Antibody edits against an ATP synthase delta/epsilon domain protein

The target is an ATP synthase F1 complex delta/epsilon subunit N-terminal domain-containing protein from the Microgenomates group.

Target sequence: MNMTDELLTVEISSPDKQIWHGTAESVSSENSAGVFDILPFHANFITIIEDKPIKIKTLDKTEEFKFANSILYVSLNKVLIYTL

Starting antibody Fv, with heavy (H:) and light (L:) chains each numbered sequentially: VH: QVQLVQSGAEVKKPGSSVKVSCKASGGTFKFLALSWVRQAPGQGLEWMGGIIIGFEITNYAQKFQGRVTITADESTSTAYMELSSLRSEDTAVYYCARLRIRIGGDGGLDIWGQGTMVTVSS VL: DIQMTQSPSTLSASVGDRVTITCRASQSISDWLAWYQQKPGKAPKLLIYKADTLHSGVPSRFSGSGSGTEFTLTISSLQPDDFATYYCQQLYDDELTFGGGTKVEIK

Folding the sequences together gives this model.
Amino acid sequence: MNMTDELLTVEISSPDKQIWHGTAESVSSENSAGVFDILPFHANFITIIEDKPIKIKTLDKTEEFKFANSILYVSLNKVLIYTL
Amino acid sequence: QVQLVQSGAEVKKPGSSVKVSCKASGGTFKFLALSWVRQAPGQGLEWMGGIIIGFEITNYAQKFQGRVTITADESTSTAYMELSSLRSEDTAVYYCARLRIRIGGDGGLDIWGQGTMVTVSS
Amino acid sequence: DIQMTQSPSTLSASVGDRVTITCRASQSISDWLAWYQQKPGKAPKLLIYKADTLHSGVPSRFSGSGSGTEFTLTISSLQPDDFATYYCQQLYDDELTFGGGTKVEIK
Repeated sequence: MNMTDELLTVEISSPDKQIWHGTAESVSSENSAGVFDILPFHANFITIIEDKPIKIKTLDKTEEFKFANSILYVSLNKVLIYTL
Repeated sequence: QVQLVQSGAEVKKPGSSVKVSCKASGGTFKFLALSWVRQAPGQGLEWMGGIIIGFEITNYAQKFQGRVTITADESTSTAYMELSSLRSEDTAVYYCARLRIRIGGDGGLDIWGQGTMVTVSS
Repeated sequence: DIQMTQSPSTLSASVGDRVTITCRASQSISDWLAWYQQKPGKAPKLLIYKADTLHSGVPSRFSGSGSGTEFTLTISSLQPDDFATYYCQQLYDDELTFGGGTKVEIK
């Protein structure tokens, strides 16, 4: 069952659509306090990201997204990203 | 700046429900995280639950699980807290408040509504 | 859930006194702790977030410290405006629990 217990599940969405989903080894970005990295078993975390790259390192490659504004939420190995 | 304005005081009978509104202005509603906090007369603050608007994710305190429902209406920039099966012990002031999320991991309820008195009496 | 225990529940003090209020968490919450001030008939006001950072507009006589399970709020020289009830709140997990409160009264 649990190959994904060591991975994050990541979803990026807007009001109208799902922009991306998958599993990842890490998610990295930057808020007004500086850069951050989210690994599996990360503590609960919520932040606004303003015009900074969001890097999603999958098993195969690194995906990169950039939004003017987004909110990022982390709980129980799930990373949810919402943008307009 | 974000402002939170709540609906007016209510008097309710035991066994009924109450739905308190919290209208947000001055920001982007979908990027808000809101909490509901109550305070019985002479008592401390009690966190009831919250909503992360853009994700539509709700969390409830275990004490209120099954009796509380938190929702949001994006078209009116208004969040709601509904508490069912009211008892006299539910007499309290009910607050909505914004959870600060700008810098991540540090939280705090930095903007509060004015409070809504709900009185439950027979 | 994470239980937050505040002490003392009531504290009598005079203007000019140094006041210390403590808050203990039932498990480590890192520095994810906030402090609030509340006066009768009014909504609470955020004083400190992330255990030790003053919120905008809060007088410098207020300070916070601690991490893990033990936290303190200190008022270095109590002013008349500071007679109020103070609450801590943990923000570590999904249920954002408050401490029971500490009422600071005039002696």

All structures and binding outcomes described here are computed predictions, not measurements.

The first mutant carries H:T28H in CDR-H1, and its predicted affinity decreases. H:Thr28 only grazes target Leu84, and the histidine cannot be placed reliably, so the contacts do not explain the loss. The starting design remains the parent, meaning the best design so far, on which the next edit is made.

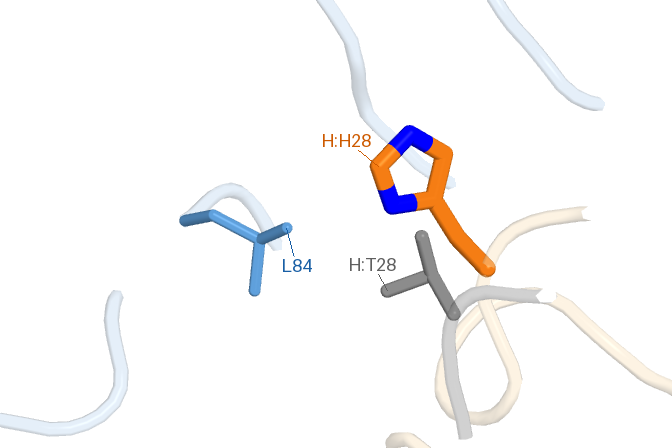
H:T28H near target Leu84, with the old side chain in gray, the new one in orange and the target in blue. The close-ups each come from a single predicted structure, whose polar contacts are dashed; the discussion ignores those that don't recur across predictions.

The edit H:G54A in CDR-H2 is expected to enhance affinity greatly. Glycine hardly reaches target Tyr82, whereas alanine rests against it. The added methyl group probably fills a small gap beside the aromatic ring, and it may also make the loop less flexible. This mutant becomes the parent.

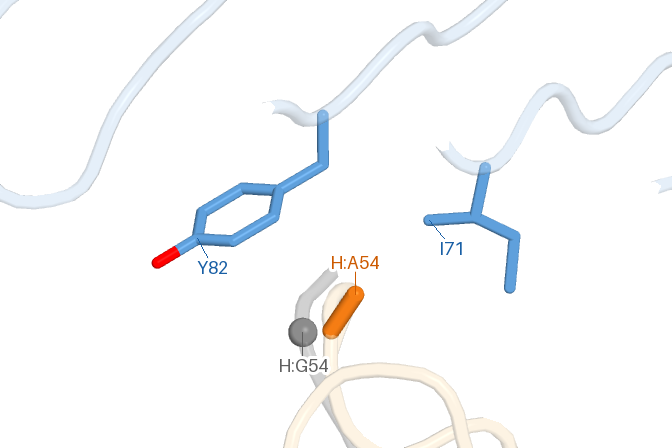
H:G54A with target Ile71 and Tyr82.

With H:F55K, at the neighboring CDR-H2 position, predicted affinity decreases sharply. H:Phe55 lies against target Ile71, Tyr73, Leu80, Ile81 and Tyr82, a largely hydrophobic patch of strand residues. The lysine's placement is uncertain, but a charged amine would likely be costly to bury there. The parent keeps phenylalanine.

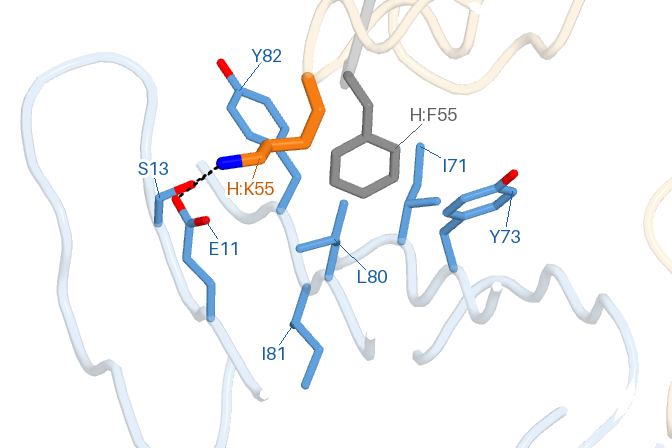
H:F55K with target Ile71, Tyr73, Leu80, Ile81 and Tyr82.

Methionine at the same position, H:F55M, is expected to reduce affinity and is not kept. It touches the same target residues as phenylalanine, so the difference presumably lies in the quality of the fit. A flexible thioether chain matches the nonpolar character of the patch, but it lacks the flat, rigid face of a ring.

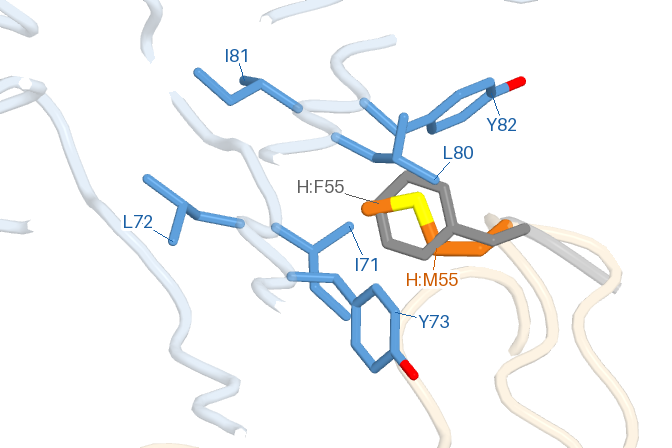
H:F55M among target Ile71, Tyr73, Leu80, Ile81 and Tyr82.

The mutant H:F55Y shows a large decrease in predicted affinity. Tyrosine stays against target Ile71, Tyr73, Leu80 and Tyr82, loses Ile81, and forms hydrogen bonds to the backbone of Ile71, Leu80 and Tyr82. Those bonds apparently do not repay the cost of stripping water from the hydroxyl and making room for it. New hydrogen bonds need not improve a design, and the parent stands.

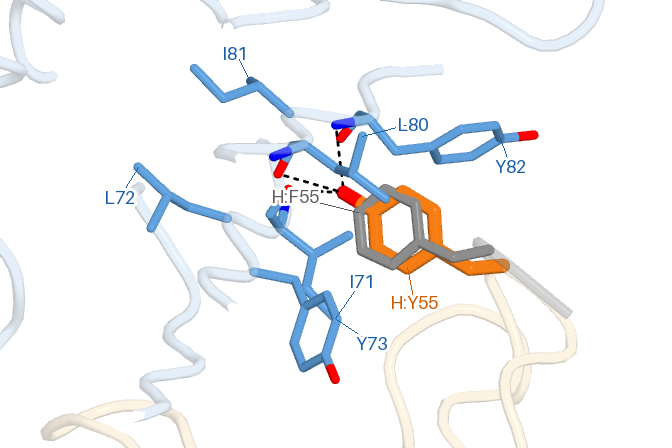
H:F55Y with target Ile71, Tyr73, Leu80, Ile81 and Tyr82.

In CDR-H3, H:I101L leaves predicted affinity about the same. H:Ile101 contacts target Ile46, Ile48 and Ile71, and its backbone pairs with that of Ile48. Leucine keeps the nonpolar contacts with Ile46 and Ile48, gives up Ile71 and the pairing, and gains a backbone hydrogen bond to target Thr47. These changes may roughly cancel. Isoleucine stays in the parent.

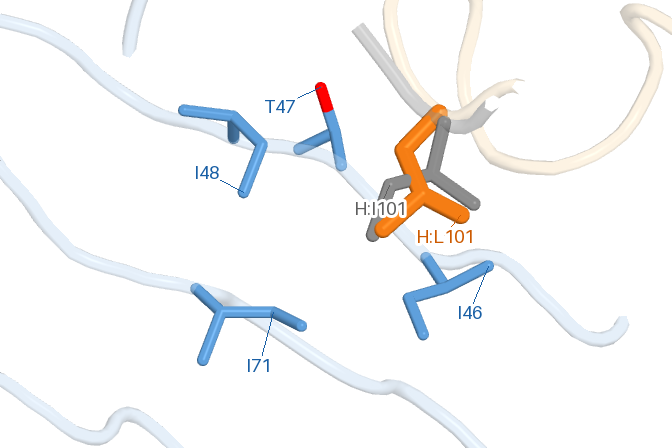
H:I101L beside target Ile46, Thr47, Ile48 and Ile71.

Back in CDR-H2, H:F55R is expected to reduce affinity severely and is dropped. The model gives no dependable position for the arginine. As with lysine, the likely problem is that a charged group replaces the ring covering the hydrophobic surface around target Ile71 and Leu80.

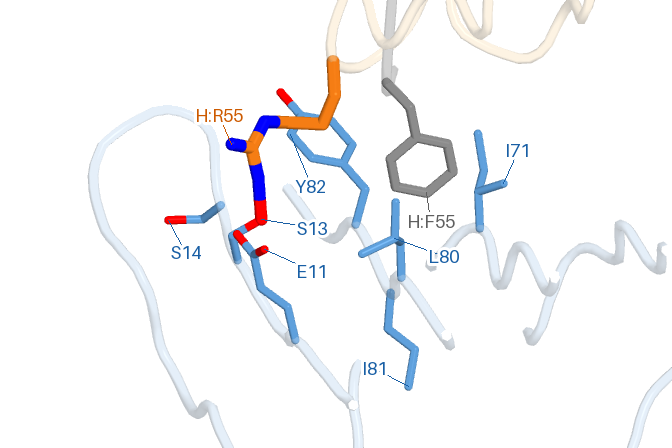
H:F55R with target Glu11, Ser13, Ser14, Ile71, Leu80, Ile81 and Tyr82.

For H:F55T, predicted affinity decreases steeply, and the parent is unchanged. Where the threonine sits is unresolved, so any explanation rests on chemistry. A short, partly polar side chain probably cannot cover the surface that phenylalanine spans between target Tyr73 and Tyr82.

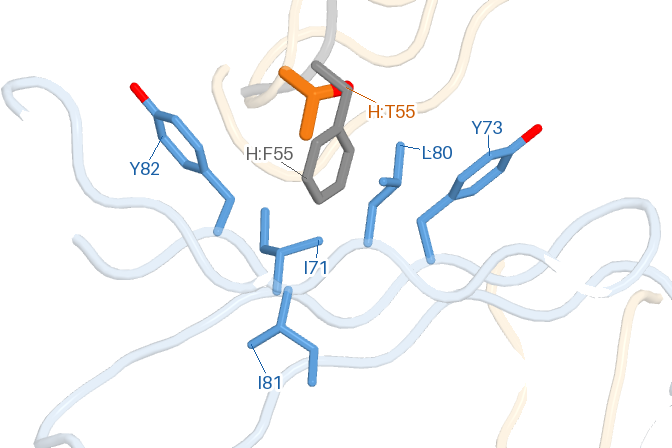
H:F55T with target Ile71, Tyr73, Leu80, Ile81 and Tyr82.

The edit H:A54L enlarges the adjacent side chain and is expected to reduce affinity greatly. H:Ala54 sits against target Tyr82, while leucine has no well-defined placement. Taken with glycine, this suggests a space that accepts a methyl group but not a bulky, branched chain. Alanine is retained.

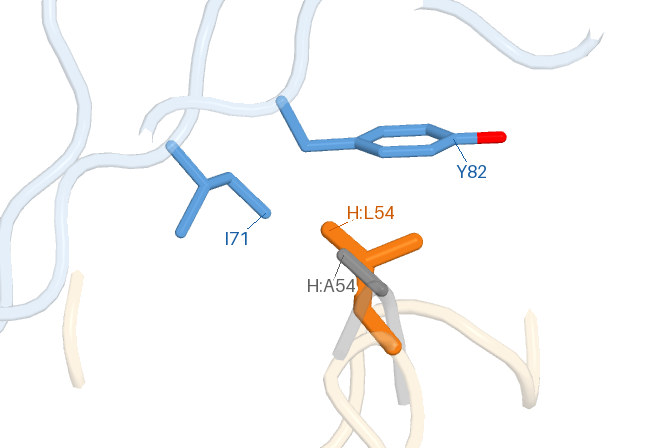
H:A54L beside target Ile71 and Tyr82.

With H:R102K in CDR-H3, predicted affinity increases. Both arginine and lysine form a salt bridge with target Glu50. The difference is in the backbone, which trades a hydrogen bond to target Thr47 for one with the backbone of target Ser32. The slimmer lysine may let the loop settle more comfortably while preserving the charge pair. The new parent carries H:G54A and H:R102K.

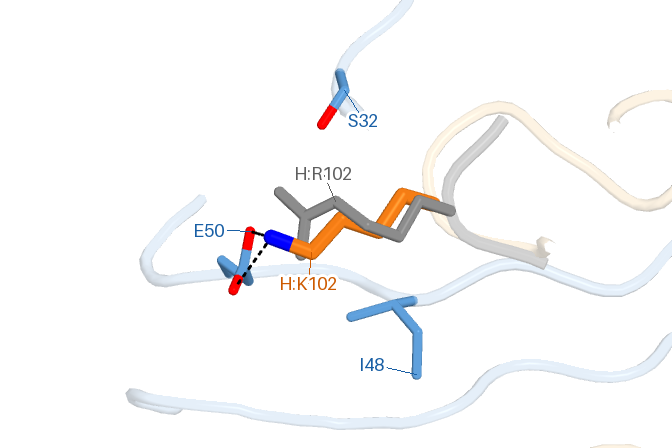
H:R102K with target Ser32, Ile48 and Glu50.

Removing the next side chain along CDR-H3, H:I103G, is expected to enhance affinity. Isoleucine leans on target Ser32 and Ala33 in a loop, and glycine replaces those contacts with a backbone hydrogen bond to Ser32. The backbone of H:Lys102 also gains hydrogen bonds to target Ser32 and Thr47, and H:Phe31 gains contact with target Tyr82. Glycine's small size and conformational freedom plausibly let the main chain approach the target more closely. The edit joins the parent.

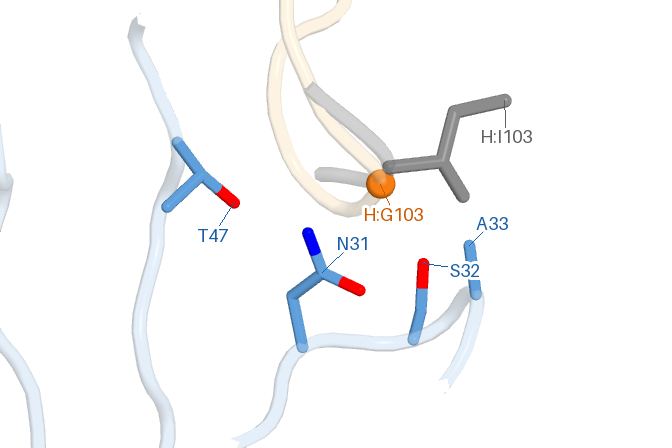
H:I103G with target Asn31, Ser32, Ala33 and Thr47.

Placing leucine there, H:G103L, brings a large decrease in predicted affinity. Side-chain contact with target Ser32 and Ala33 returns, but the glycine's hydrogen bond disappears. So do backbone bonds from H:Lys102 to target Ser32 and Thr47, and from H:Gly104 to Thr47. Isoleucine and leucine together suggest that bulk here interferes with the bonding of the surrounding loop. Glycine stays.

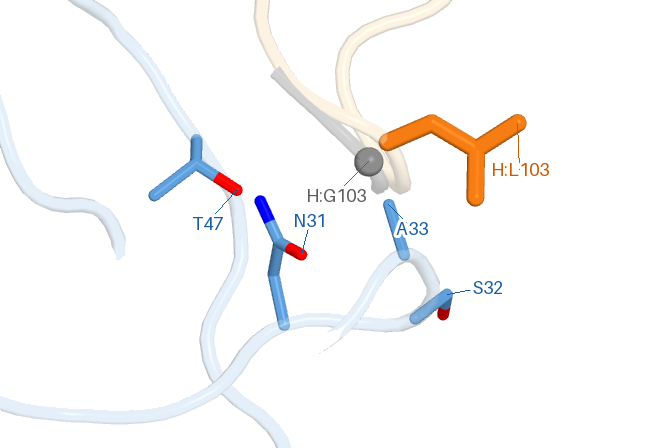
H:G103L with target Asn31, Ser32, Ala33 and Thr47.

The edit H:I101R is expected to reduce affinity strongly and is discarded. Arginine preserves the contacts with target Ile46 and Ile48, along with the backbone bonds to Thr47 and Ile48 that isoleucine makes in this parent. It loses target Ile71, and H:Lys102 loses its backbone bonds to target Ser32 and Thr47. Leucine also loses Ile71, with little effect in an earlier parent, so the likelier causes are a charge on a nonpolar surface and a disturbed neighbor.

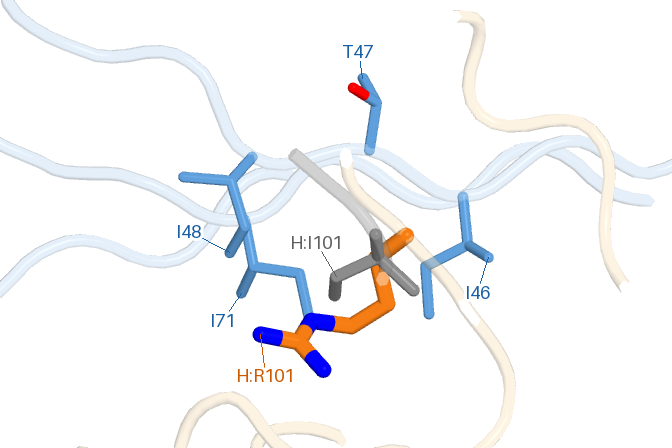
H:I101R beside target Ile46, Thr47, Ile48 and Ile71.

In the CDR-H2 mutant H:F55L, predicted affinity decreases greatly. Leucine reaches target Tyr73 and Leu80 but not Ile71, Ile81 or Tyr82, and the backbone pairing of H:Lys102 with target Ser32 is also lost. Hydrophobicity seems insufficient without the reach to cover the patch, so phenylalanine remains.

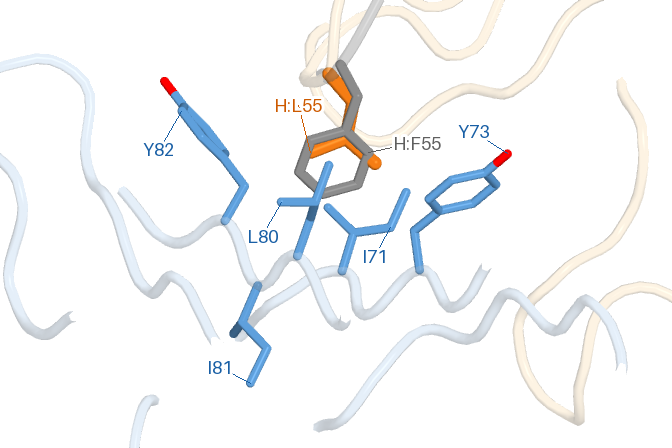
H:F55L among target Ile71, Tyr73, Leu80, Ile81 and Tyr82.

On the light chain, L:D94T in CDR-L3 leaves predicted affinity essentially unchanged and is not adopted. Aspartate forms a hydrogen bond to Asn44 in a target loop, whereas threonine only brushes it. The backbone pairing of H:Lys102 with target Ser32 disappears here too. Neither bond appears essential, which cautions against using that pairing alone to explain other outcomes.

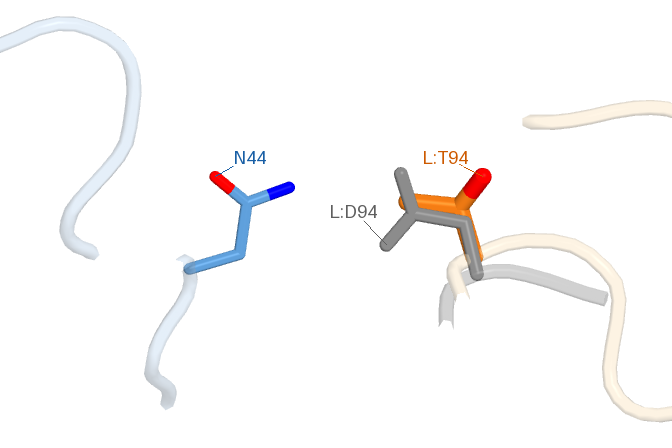
L:D94T beside target Asn44.

Valine in CDR-H2, H:F55V, is expected to reduce affinity by a wide margin. Like leucine, it contacts only target Tyr73 and Leu80. In addition, H:Phe31 loses target Tyr82, and H:Lys102 loses its backbone pairing with target Ser32. Incomplete coverage of the patch is again the likely cause, and the parent holds.

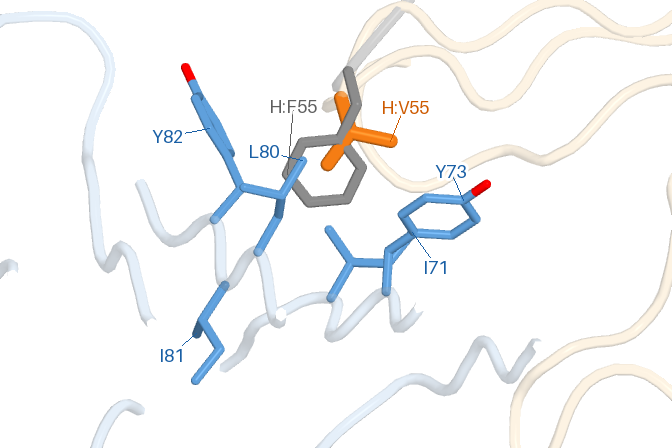
H:F55V with target Ile71, Tyr73, Leu80, Ile81 and Tyr82.

With H:G105E in CDR-H3, predicted affinity decreases. Glutamate keeps the glycine's main-chain hydrogen bond with the backbone of target Ile46 and adds side-chain contact with that residue, so the contacts alone do not explain the result. A carboxylate beside a nonpolar residue may be unfavorable, or the loop may need glycine's flexibility. The edit is not kept.

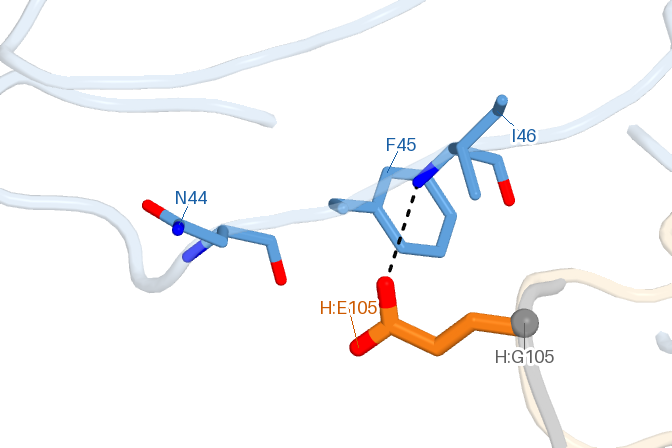
H:G105E with target Asn44, Phe45 and Ile46.

The CDR-H1 edit H:F31Q is expected to reduce affinity greatly. H:Phe31 nestles among target Ile48, Asn69, Ser70, Ile71, Tyr82, Thr83 and Leu84. Glutamine forms a hydrogen bond to Asn69 but otherwise rests only against Leu84. That polar bond probably cannot replace the broad surface buried by the ring, and the parent keeps phenylalanine.

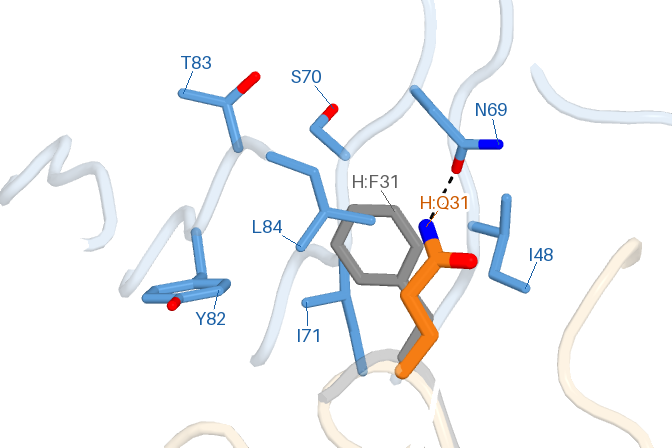
H:F31Q among target Ile48, Asn69, Ser70, Ile71, Tyr82, Thr83 and Leu84.

The best design overall carries H:G54A, H:R102K and H:I103G. Its predicted affinity is far higher than that of the starting design, and its interface is modelled with confidence.

Final sequences: VH: QVQLVQSGAEVKKPGSSVKVSCKASGGTFKFLALSWVRQAPGQGLEWMGGIIIAFEITNYAQKFQGRVTITADESTSTAYMELSSLRSEDTAVYYCARLRIKGGGDGGLDIWGQGTMVTVSS VL: DIQMTQSPSTLSASVGDRVTITCRASQSISDWLAWYQQKPGKAPKLLIYKADTLHSGVPSRFSGSGSGTEFTLTISSLQPDDFATYYCQQLYDDELTFGGGTKVEIK

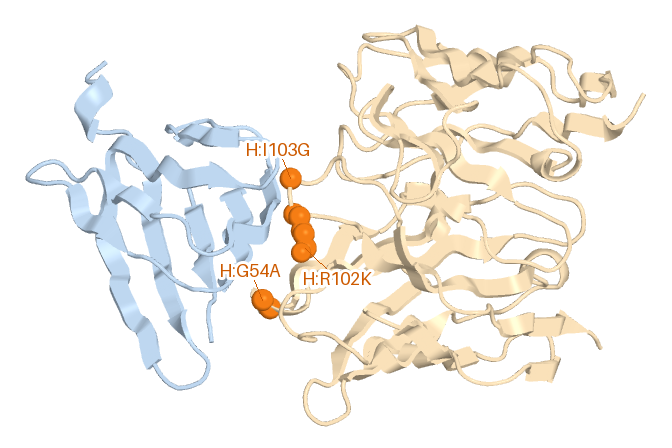
The final complex, with the target in pale blue, the binder in pale orange and the side chains that differ from the start as orange spheres.

Against this target, the predictions favor broad nonpolar coverage of the strand surface around Ile71 and Tyr82. H:Phe31 and H:Phe55 supply much of it, supported by H:Lys30, H:Ile52 and H:Ile57. Phenylalanine leads every alternative tried at H:55, with methionine the least damaging replacement. Beside it, H:54 is best served by alanine, small enough to fit yet large enough to meet target Tyr82. At H:101, either isoleucine or leucine suits target Ile46 and Ile48.

The predictions also favor a CDR-H3 whose backbone can form hydrogen bonds with target Ser32 and the strand from Ile46 to Ile48. That means lysine at H:102, paired with target Glu50, and glycine at H:103 and H:105. H:Gly104 takes part as well, though it is untested, while the light-chain bond to target Asn44 seems dispensable. The changes to avoid are charged, shortened or hydroxyl-bearing side chains at H:55, glutamine at H:31, arginine at H:101, glutamate at H:105, and bulk at H:54 or H:103.